Mutating an antibody Fv against putative comE operon protein 1

The binder covered a surface of short helices and an adjoining loop on putative comE operon protein 1 from Oceanococcus atlanticus, where charged residues lie among aliphatic and aromatic ones. All structures and binding outcomes described here came from computation, and none was measured.

Target, possibly one domain of the protein: MLLAVLIHTWVWAAPVNINTASRERLDEELSGIGSVLADRIVRYREAHGPFRSPDEIQNVPYIGVKTFEKNRQRIQVQD

Starting Fv: VH: EVQLVESGGGLVKPGGSLKLSCAASGFTFSSHYMSWVRQTPEKRLEWVAMINPVTGFPYYPDSVKGRFTISRDNAKNTLYLQMSSLRSEDTAMYYCARNTEDGAFDYWGQGTLVTVSS VL: DIQMTQSPASQSASLGESVTITCLASQTILYVLAWYQQKPGKSPQLLIYAADNLADGVPSRFSGSGSGTKFSFKISSLQAEDFVSYYCQQNLHGIITFGGGTKLEIK

Structure prediction before any mutation:
Amino acid sequence: MLLAVLIHTWVWAAPVNINTASRERLDEELSGIGSVLADRIVRYREAHGPFRSPDEIQNVPYIGVKTFEKNRQRIQVQD
Amino acid sequence: EVQLVESGGGLVKPGGSLKLSCAASGFTFSSHYMSWVRQTPEKRLEWVAMINPVTGFPYYPDSVKGRFTISRDNAKNTLYLQMSSLRSEDTAMYYCARNTEDGAFDYWGQGTLVTVSS
Amino acid sequence: DIQMTQSPASQSASLGESVTITCLASQTILYVLAWYQQKPGKSPQLLIYAADNLADGVPSRFSGSGSGTKFSFKISSLQAEDFVSYYCQQNLHGIITFGGGTKLEIK
């Protein structure tokens, strides 16, 4: 029986700071967030100031609980 | 079937206040964004408020910000619009409308008329 | 705010003809554009969403196209009930604006 110690490398998806990430990065990196929602994230932070917590992304129109939970581990508001 | 029924319209003097209600049925109200859209006597359509179904966060155009307050009661399937500091240009038919995820309004009520006149 | 310029404001046409209505956005709205029909004394009804998708139950003679800043709405083979008013609407940034409307009249 071969020992299962050969490869145990975990590659974590890089965090995405929703206060500083570009539209393009938001679109590319966050699951369920395409060009329209990415633009709304940027518009929201420009109009209302920076997000204070990751869950505040749900105030961006049409980003709901399902989309937030999919991205919970990736979303940051500070580096 | 989806139904939206507005009420509370009427005649009010400039500077006055009025609260509109919209009774919703035939869908899961608590899962949908809802809006108020008005139509002026000149037939222009103007969006005036939208509310997040989960957080209750409201959205307004500059023309009504500070004067109108949208709210919802998910337990009663009811949408509200509190209007204050009313002006003659607020005279319109006020519609309750259900938002879609792609940014449209797929169901509209029949409207309630608000007239702001001396 | 994104200004929507809808043209023409009114249009005459005959039964069986085709017409095209245009909406121009003052800045890109990607594809986030809808078209509505409004019969006299009635509330608006959704015809087209996301620029080119027919809403449920809408006849195939209605169509939409465009992206970015220029959008078109076409009615093929005009029926008597089509001589009413039409509006475009954008919602890219969460601040929603409508075009000025087009009244379609029978020639």

Binder residues carry the prefix H: (heavy chain) or L: (light chain), and target residues carry none. Numbering runs sequentially along each chain and follows no antibody scheme. At the start, the heavy chain lay mainly against Q58, N59 and the loop residues P61 and Y62, while the light chain met the helix bearing S35, V36, R40 and R43. Each round mutated the incumbent, the best design so far, and was judged against it.

1. With H:Y33F, H:N52L and H:F57D, predicted affinity fell steeply. In the incumbent, H:Y33 of CDR-H1 rested on P61 and Y62 and hydrogen-bonded to the Y62 backbone. In CDR-H2, H:N52 bonded to the Q58 backbone and H:F57 lay against Y44, H48 and N59. The mutations removed hydrogen-bonding groups and put a charge in place of a ring, but the complex could not be modelled reliably, and their separate costs remained unknown.

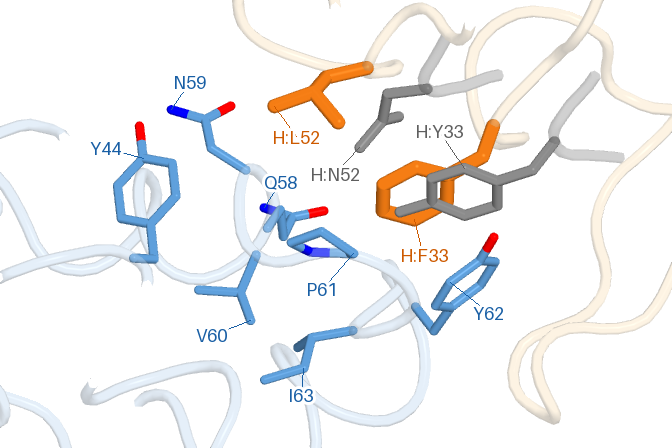
H:Y33F and H:N52L near target Q58, P61 and Y62, with old side chains in gray, new ones in orange and target residues in blue. In every panel, a dashed line is a polar contact in that particular model; the description keeps to bonds found in a majority of the models.

2. When H:Y59V was applied, predicted binding weakened greatly. This CDR-H2 tyrosine had hydrogen-bonded to the N59 backbone while leaning on P61. No dependable arrangement emerged for the mutant, probably because valine is short and has neither a hydroxyl for the backbone nor a flat face for the proline.

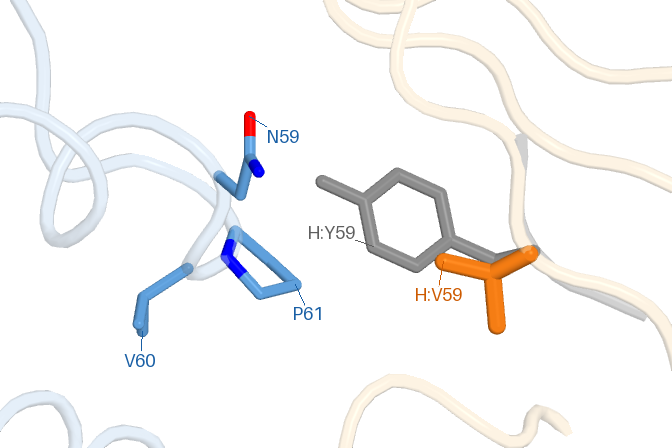
H:Y59V beside target N59, V60 and P61.

3. Against the target, H:Y33D made for an essentially unchanged binder in the prediction. Aspartate still touched Y62 but gave up the tyrosine's contact with P61 and its hydrogen bond. A new backbone hydrogen bond between H:N99 of CDR-H3 and Y62 may have compensated. The starting design remained the incumbent.

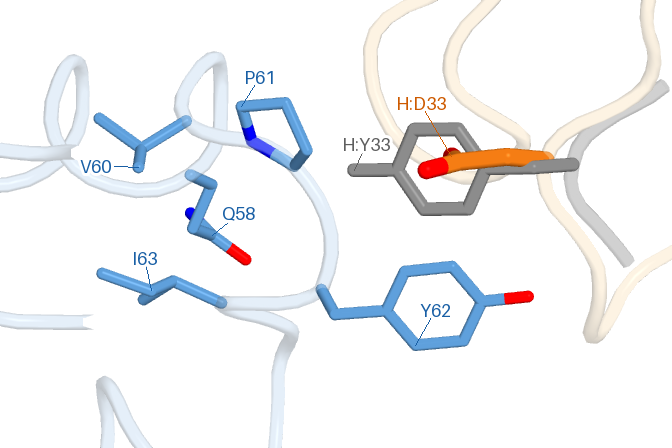
H:Y33D with target P61, Y62 and their neighbors.

4. As far as predicted binding went, pairing H:Y59V with H:E101V was highly detrimental. H:E101 of CDR-H3 had rested against Y62, and H:Y59 against N59 and P61, but the mutant could not be placed with confidence. Since H:Y59V had done much the same alone, the round said little about H:E101V except that it brought no rescue.

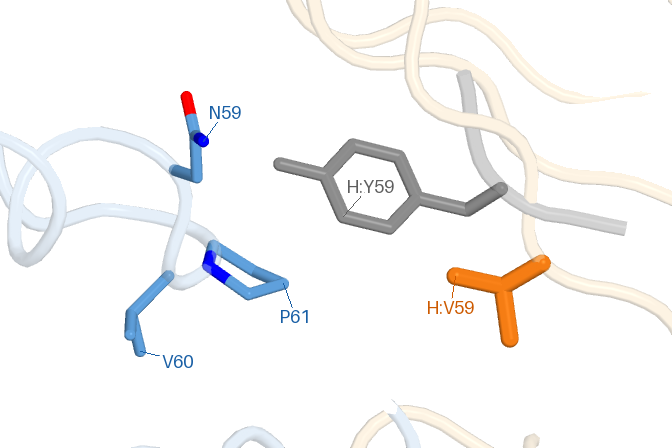
H:Y59V with target N59, V60 and P61.

5. Once L:N91D was made, the binder was expected to bind the target better. This CDR-L3 position had a backbone hydrogen bond to R40 both before and after, so the contacts did not explain the gain. A negative charge near the arginine may have helped, although no salt bridge appeared. The mutant became the incumbent.

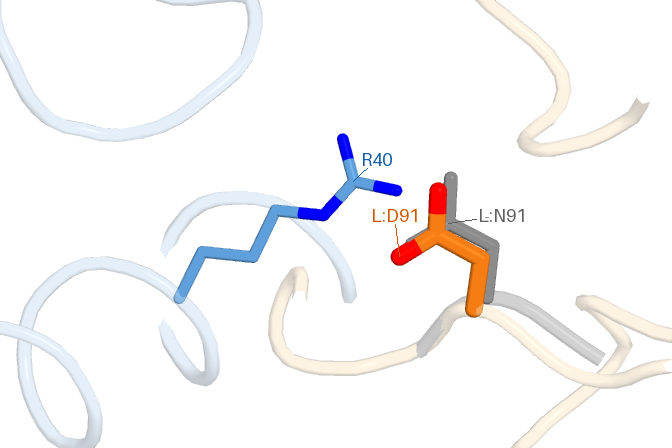
L:N91D beside target R40.

6. With L:G94M, computed affinity rose. Glycine at this CDR-L3 position had only grazed P61, whereas methionine lay against R43, Y44 and P61. Its long, flexible, nonpolar side chain presumably filled space between helix and loop, outweighing the loss of a backbone hydrogen bond from L:L92 to R40. The mutation joined L:N91D in the incumbent.

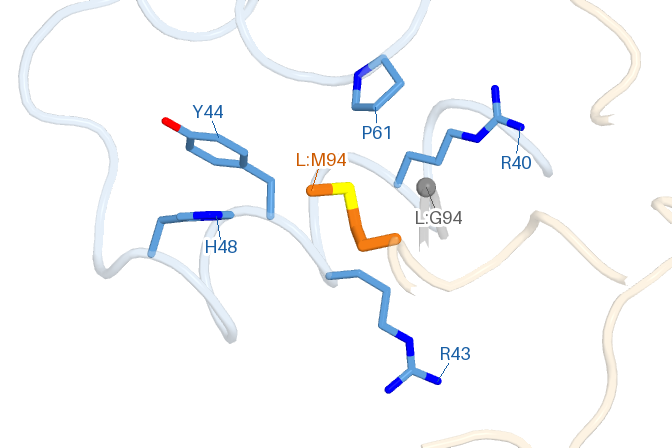
L:G94M among target R40, R43, Y44, H48 and P61.

7. When H:Y59D was applied, modelled binding weakened. Aspartate formed a hydrogen bond to H48 in place of the tyrosine's contacts with N59 and P61. Nearby, H:M50 left P61 and H:Y33 lost its bond to the Y62 backbone, though H:N99 gained a backbone bond to Y62. As with valine, the result suggested that a small side chain could not hold the loop as the tyrosine had. The incumbent stayed.

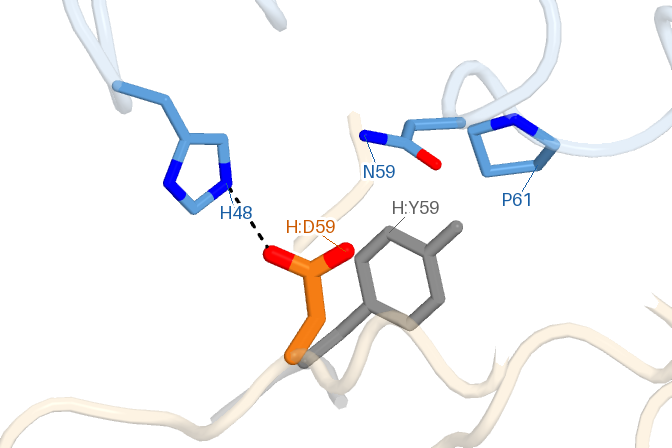
H:Y59D with target H48, N59 and P61.

8. Against the target, L:L92M made for a binder of about the same predicted strength. Leucine and methionine at this CDR-L3 position both lay against V36 and D39, as might be expected of similarly sized nonpolar residues. The neighboring L:H93 lost a hydrogen bond to D39 that it had made in the incumbent. The mutation was not kept.

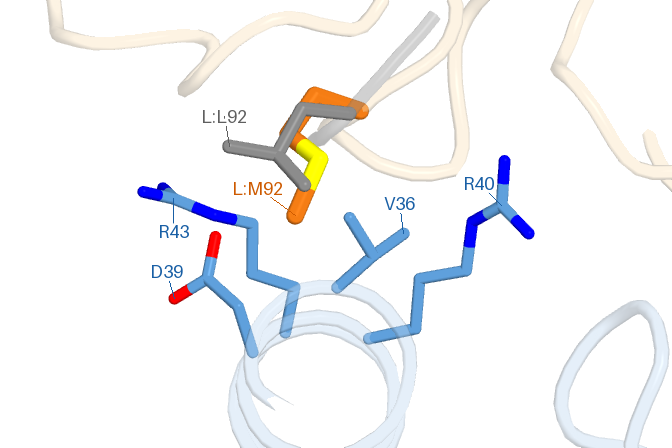
L:L92M near target V36, D39, R40 and R43.

9. For predicted binding, H:F57P together with L:Y31I was severely detrimental. The rings they removed had covered separate patches, H:F57 on Y44, H48 and N59, and L:Y31 of CDR-L1 on V36. Proline also restricts the backbone and might have distorted CDR-H2. No trustworthy model of the complex resulted, and the loss could not be assigned to either mutation.

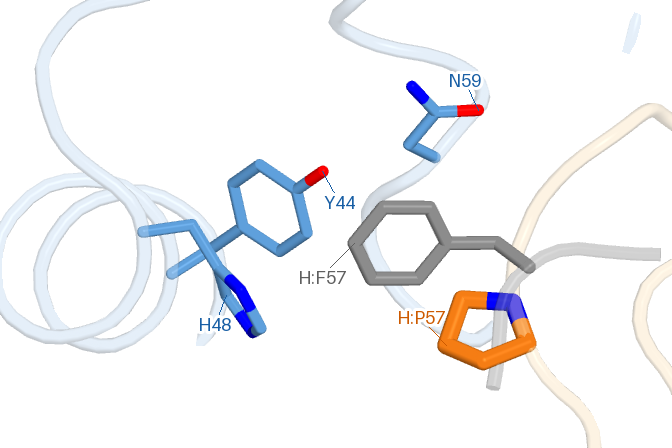
H:F57P facing target Y44, H48 and N59.

10. Once L:L30Y and the reversion L:M94G were made, the binder was predicted to bind better. In CDR-L1, tyrosine kept leucine's contacts with S35 and V36 and extended to D39, touching it and forming a hydrogen bond. Glycine surrendered methionine's packing on R43, Y44 and P61, while L:L92 recovered its backbone bond to R40 and drew away from D39. The tyrosine was a plausible source of the gain, though this round did not isolate it. The new incumbent differed from the start by L:L30Y and L:N91D.

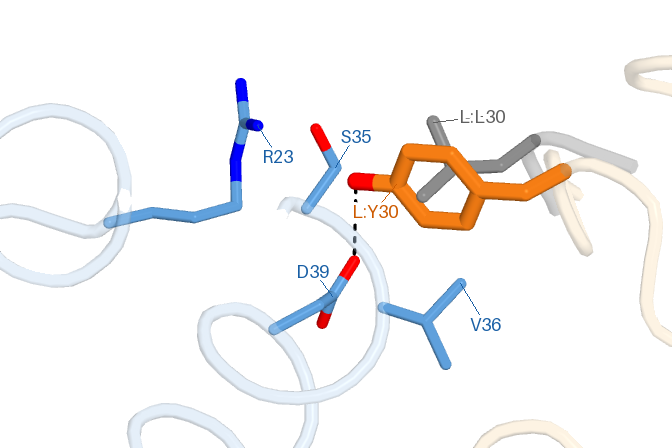
L:L30Y with target R23, S35, V36 and D39.

11. With L:Y30I, predicted affinity dropped sharply. Isoleucine still covered S35 and V36 but neither touched D39 nor bonded to it. This single mutation supported the view that tyrosine's length and hydroxyl mattered here, although isoleucine's branching close to the backbone may have added to the cost. L:Y30 was retained.

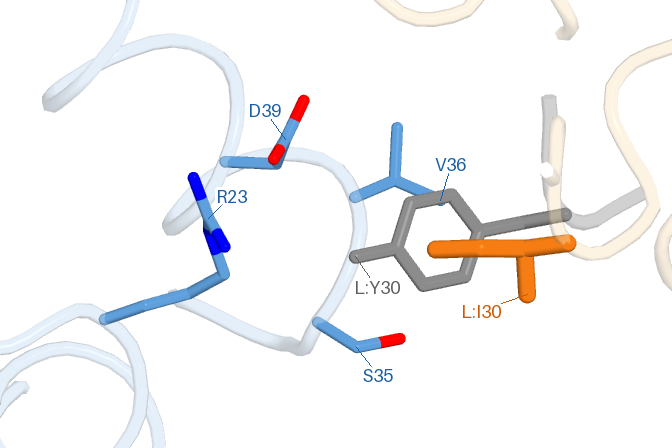
L:Y30I with target R23, S35, V36 and D39.

12. When H:Y33D, H:Y59L and H:N99S were applied, computed binding became much weaker. Both tyrosines that had rested on P61 and bonded to the target backbone were gone, and serine replaced an asparagine that had only brushed Y62. The mutant had no reliable modelled position. Losing H:Y59 had been costly before, but here its share could not be separated.

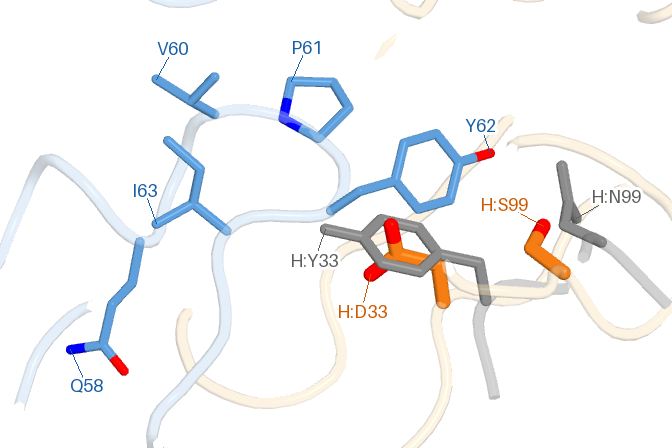
H:Y33D and H:N99S near target P61, Y62 and I63.

13. Against the target, the reversion L:D91N made for a virtually unchanged binder by prediction. Either residue made the backbone hydrogen bond to R40, which needs no particular side chain. The advantage of aspartate in round 5 therefore seemed to depend on the surrounding design. The incumbent kept L:D91.

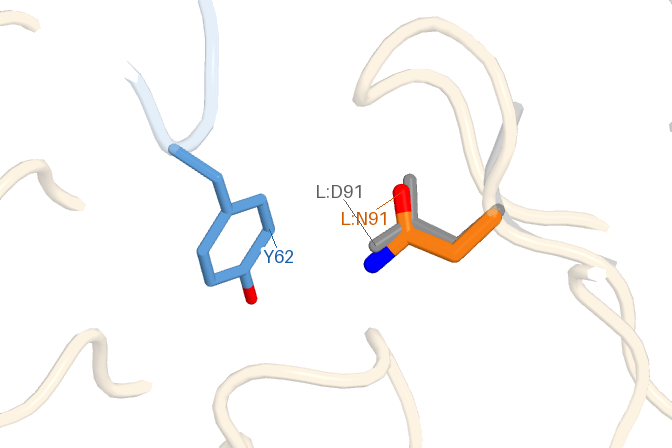
L:D91N with target Y62.

14. As far as modelled binding went, H:Y33D in this incumbent was strongly detrimental. As in round 3, aspartate touched Y62 but lost P61 and the hydrogen bond to the Y62 backbone. This time no bond from H:N99 was gained, which may explain the different outcome. A mutation tolerated in one design could thus be costly in a close relative, and H:Y33 stayed.

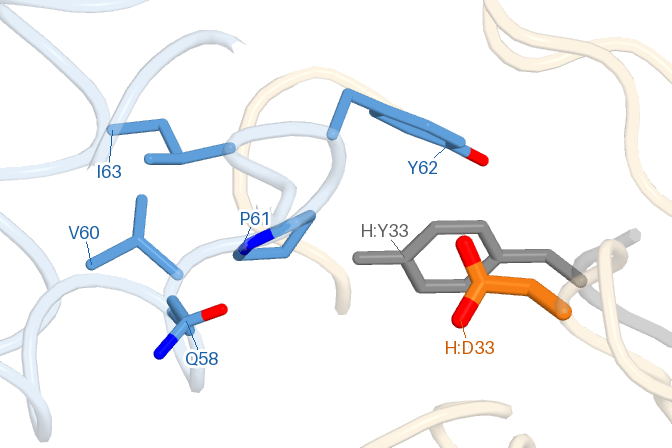
H:Y33D against the target segment that includes V60, P61, Y62 and I63.

15. Once H:E101N, L:L92M and L:G94M were made, the binder was expected to bind better. Asparagine in CDR-H3 only skimmed Y62, where glutamate had packed against it. L:M92 exchanged leucine's backbone bond to R40 for packing on V36, D39 and R40, and L:M94 again lay against R43, Y44 and P61. In addition, L:D91 formed a salt bridge with R40, and L:Q27 of CDR-L1 hydrogen-bonded to R43. Earlier, L:G94M alone had helped and L:L92M alone had been neutral, but credit here belonged to the combination, which was carried forward.

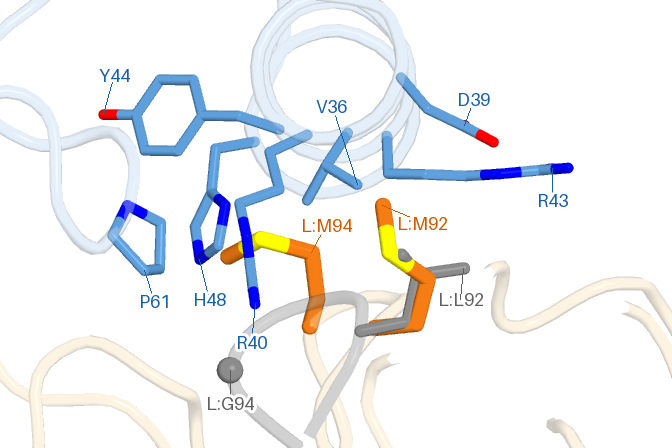
L:L92M and L:G94M among target V36, D39, R40, R43, Y44 and P61.

The design from round 15 was the best overall. It carried H:E101N, L:L30Y, L:N91D, L:L92M and L:G94M, its interface was modelled with confidence, and its predicted binding far exceeded that of the start.

Final Fv: VH: EVQLVESGGGLVKPGGSLKLSCAASGFTFSSHYMSWVRQTPEKRLEWVAMINPVTGFPYYPDSVKGRFTISRDNAKNTLYLQMSSLRSEDTAMYYCARNTNDGAFDYWGQGTLVTVSS VL: DIQMTQSPASQSASLGESVTITCLASQTIYYVLAWYQQKPGKSPQLLIYAADNLADGVPSRFSGSGSGTKFSFKISSLQAEDFVSYYCQQDMHMIITFGGGTKLEIK

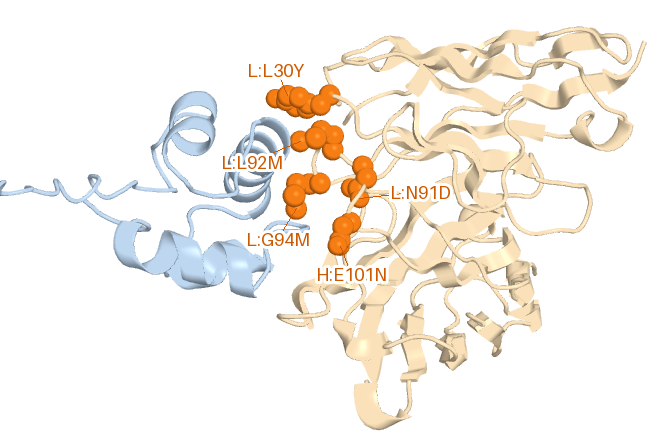
The whole final complex, with the target in pale blue, the binder in pale orange and side chains that differ from the start as orange spheres.

On the heavy-chain side, the predictions favored tyrosines at H:33 and H:59, with rings against P61 and hydrogen bonds to the backbones of Y62 and N59. H:M50, H:N52, H:T55 and H:F57 completed that patch, though none was tested alone. On the light-chain side, they favored a tyrosine at L:30 long enough to bond to D39, and a flexible nonpolar residue at L:94 against R43, Y44 and P61. Either leucine or methionine served at L:92 beside V36. Aspartate at L:91 could pair with R40, although its benefit varied with context.

The predictions argued against shortening H:Y59, replacing L:Y30 with isoleucine, or relying on aspartate at H:33. Removing H:F57 also coincided with large predicted losses, but only alongside other mutations. Overall, they favored keeping the heavy chain's aromatic hold on the target loop while extending the light chain's reach along the helix from V36 to Y44.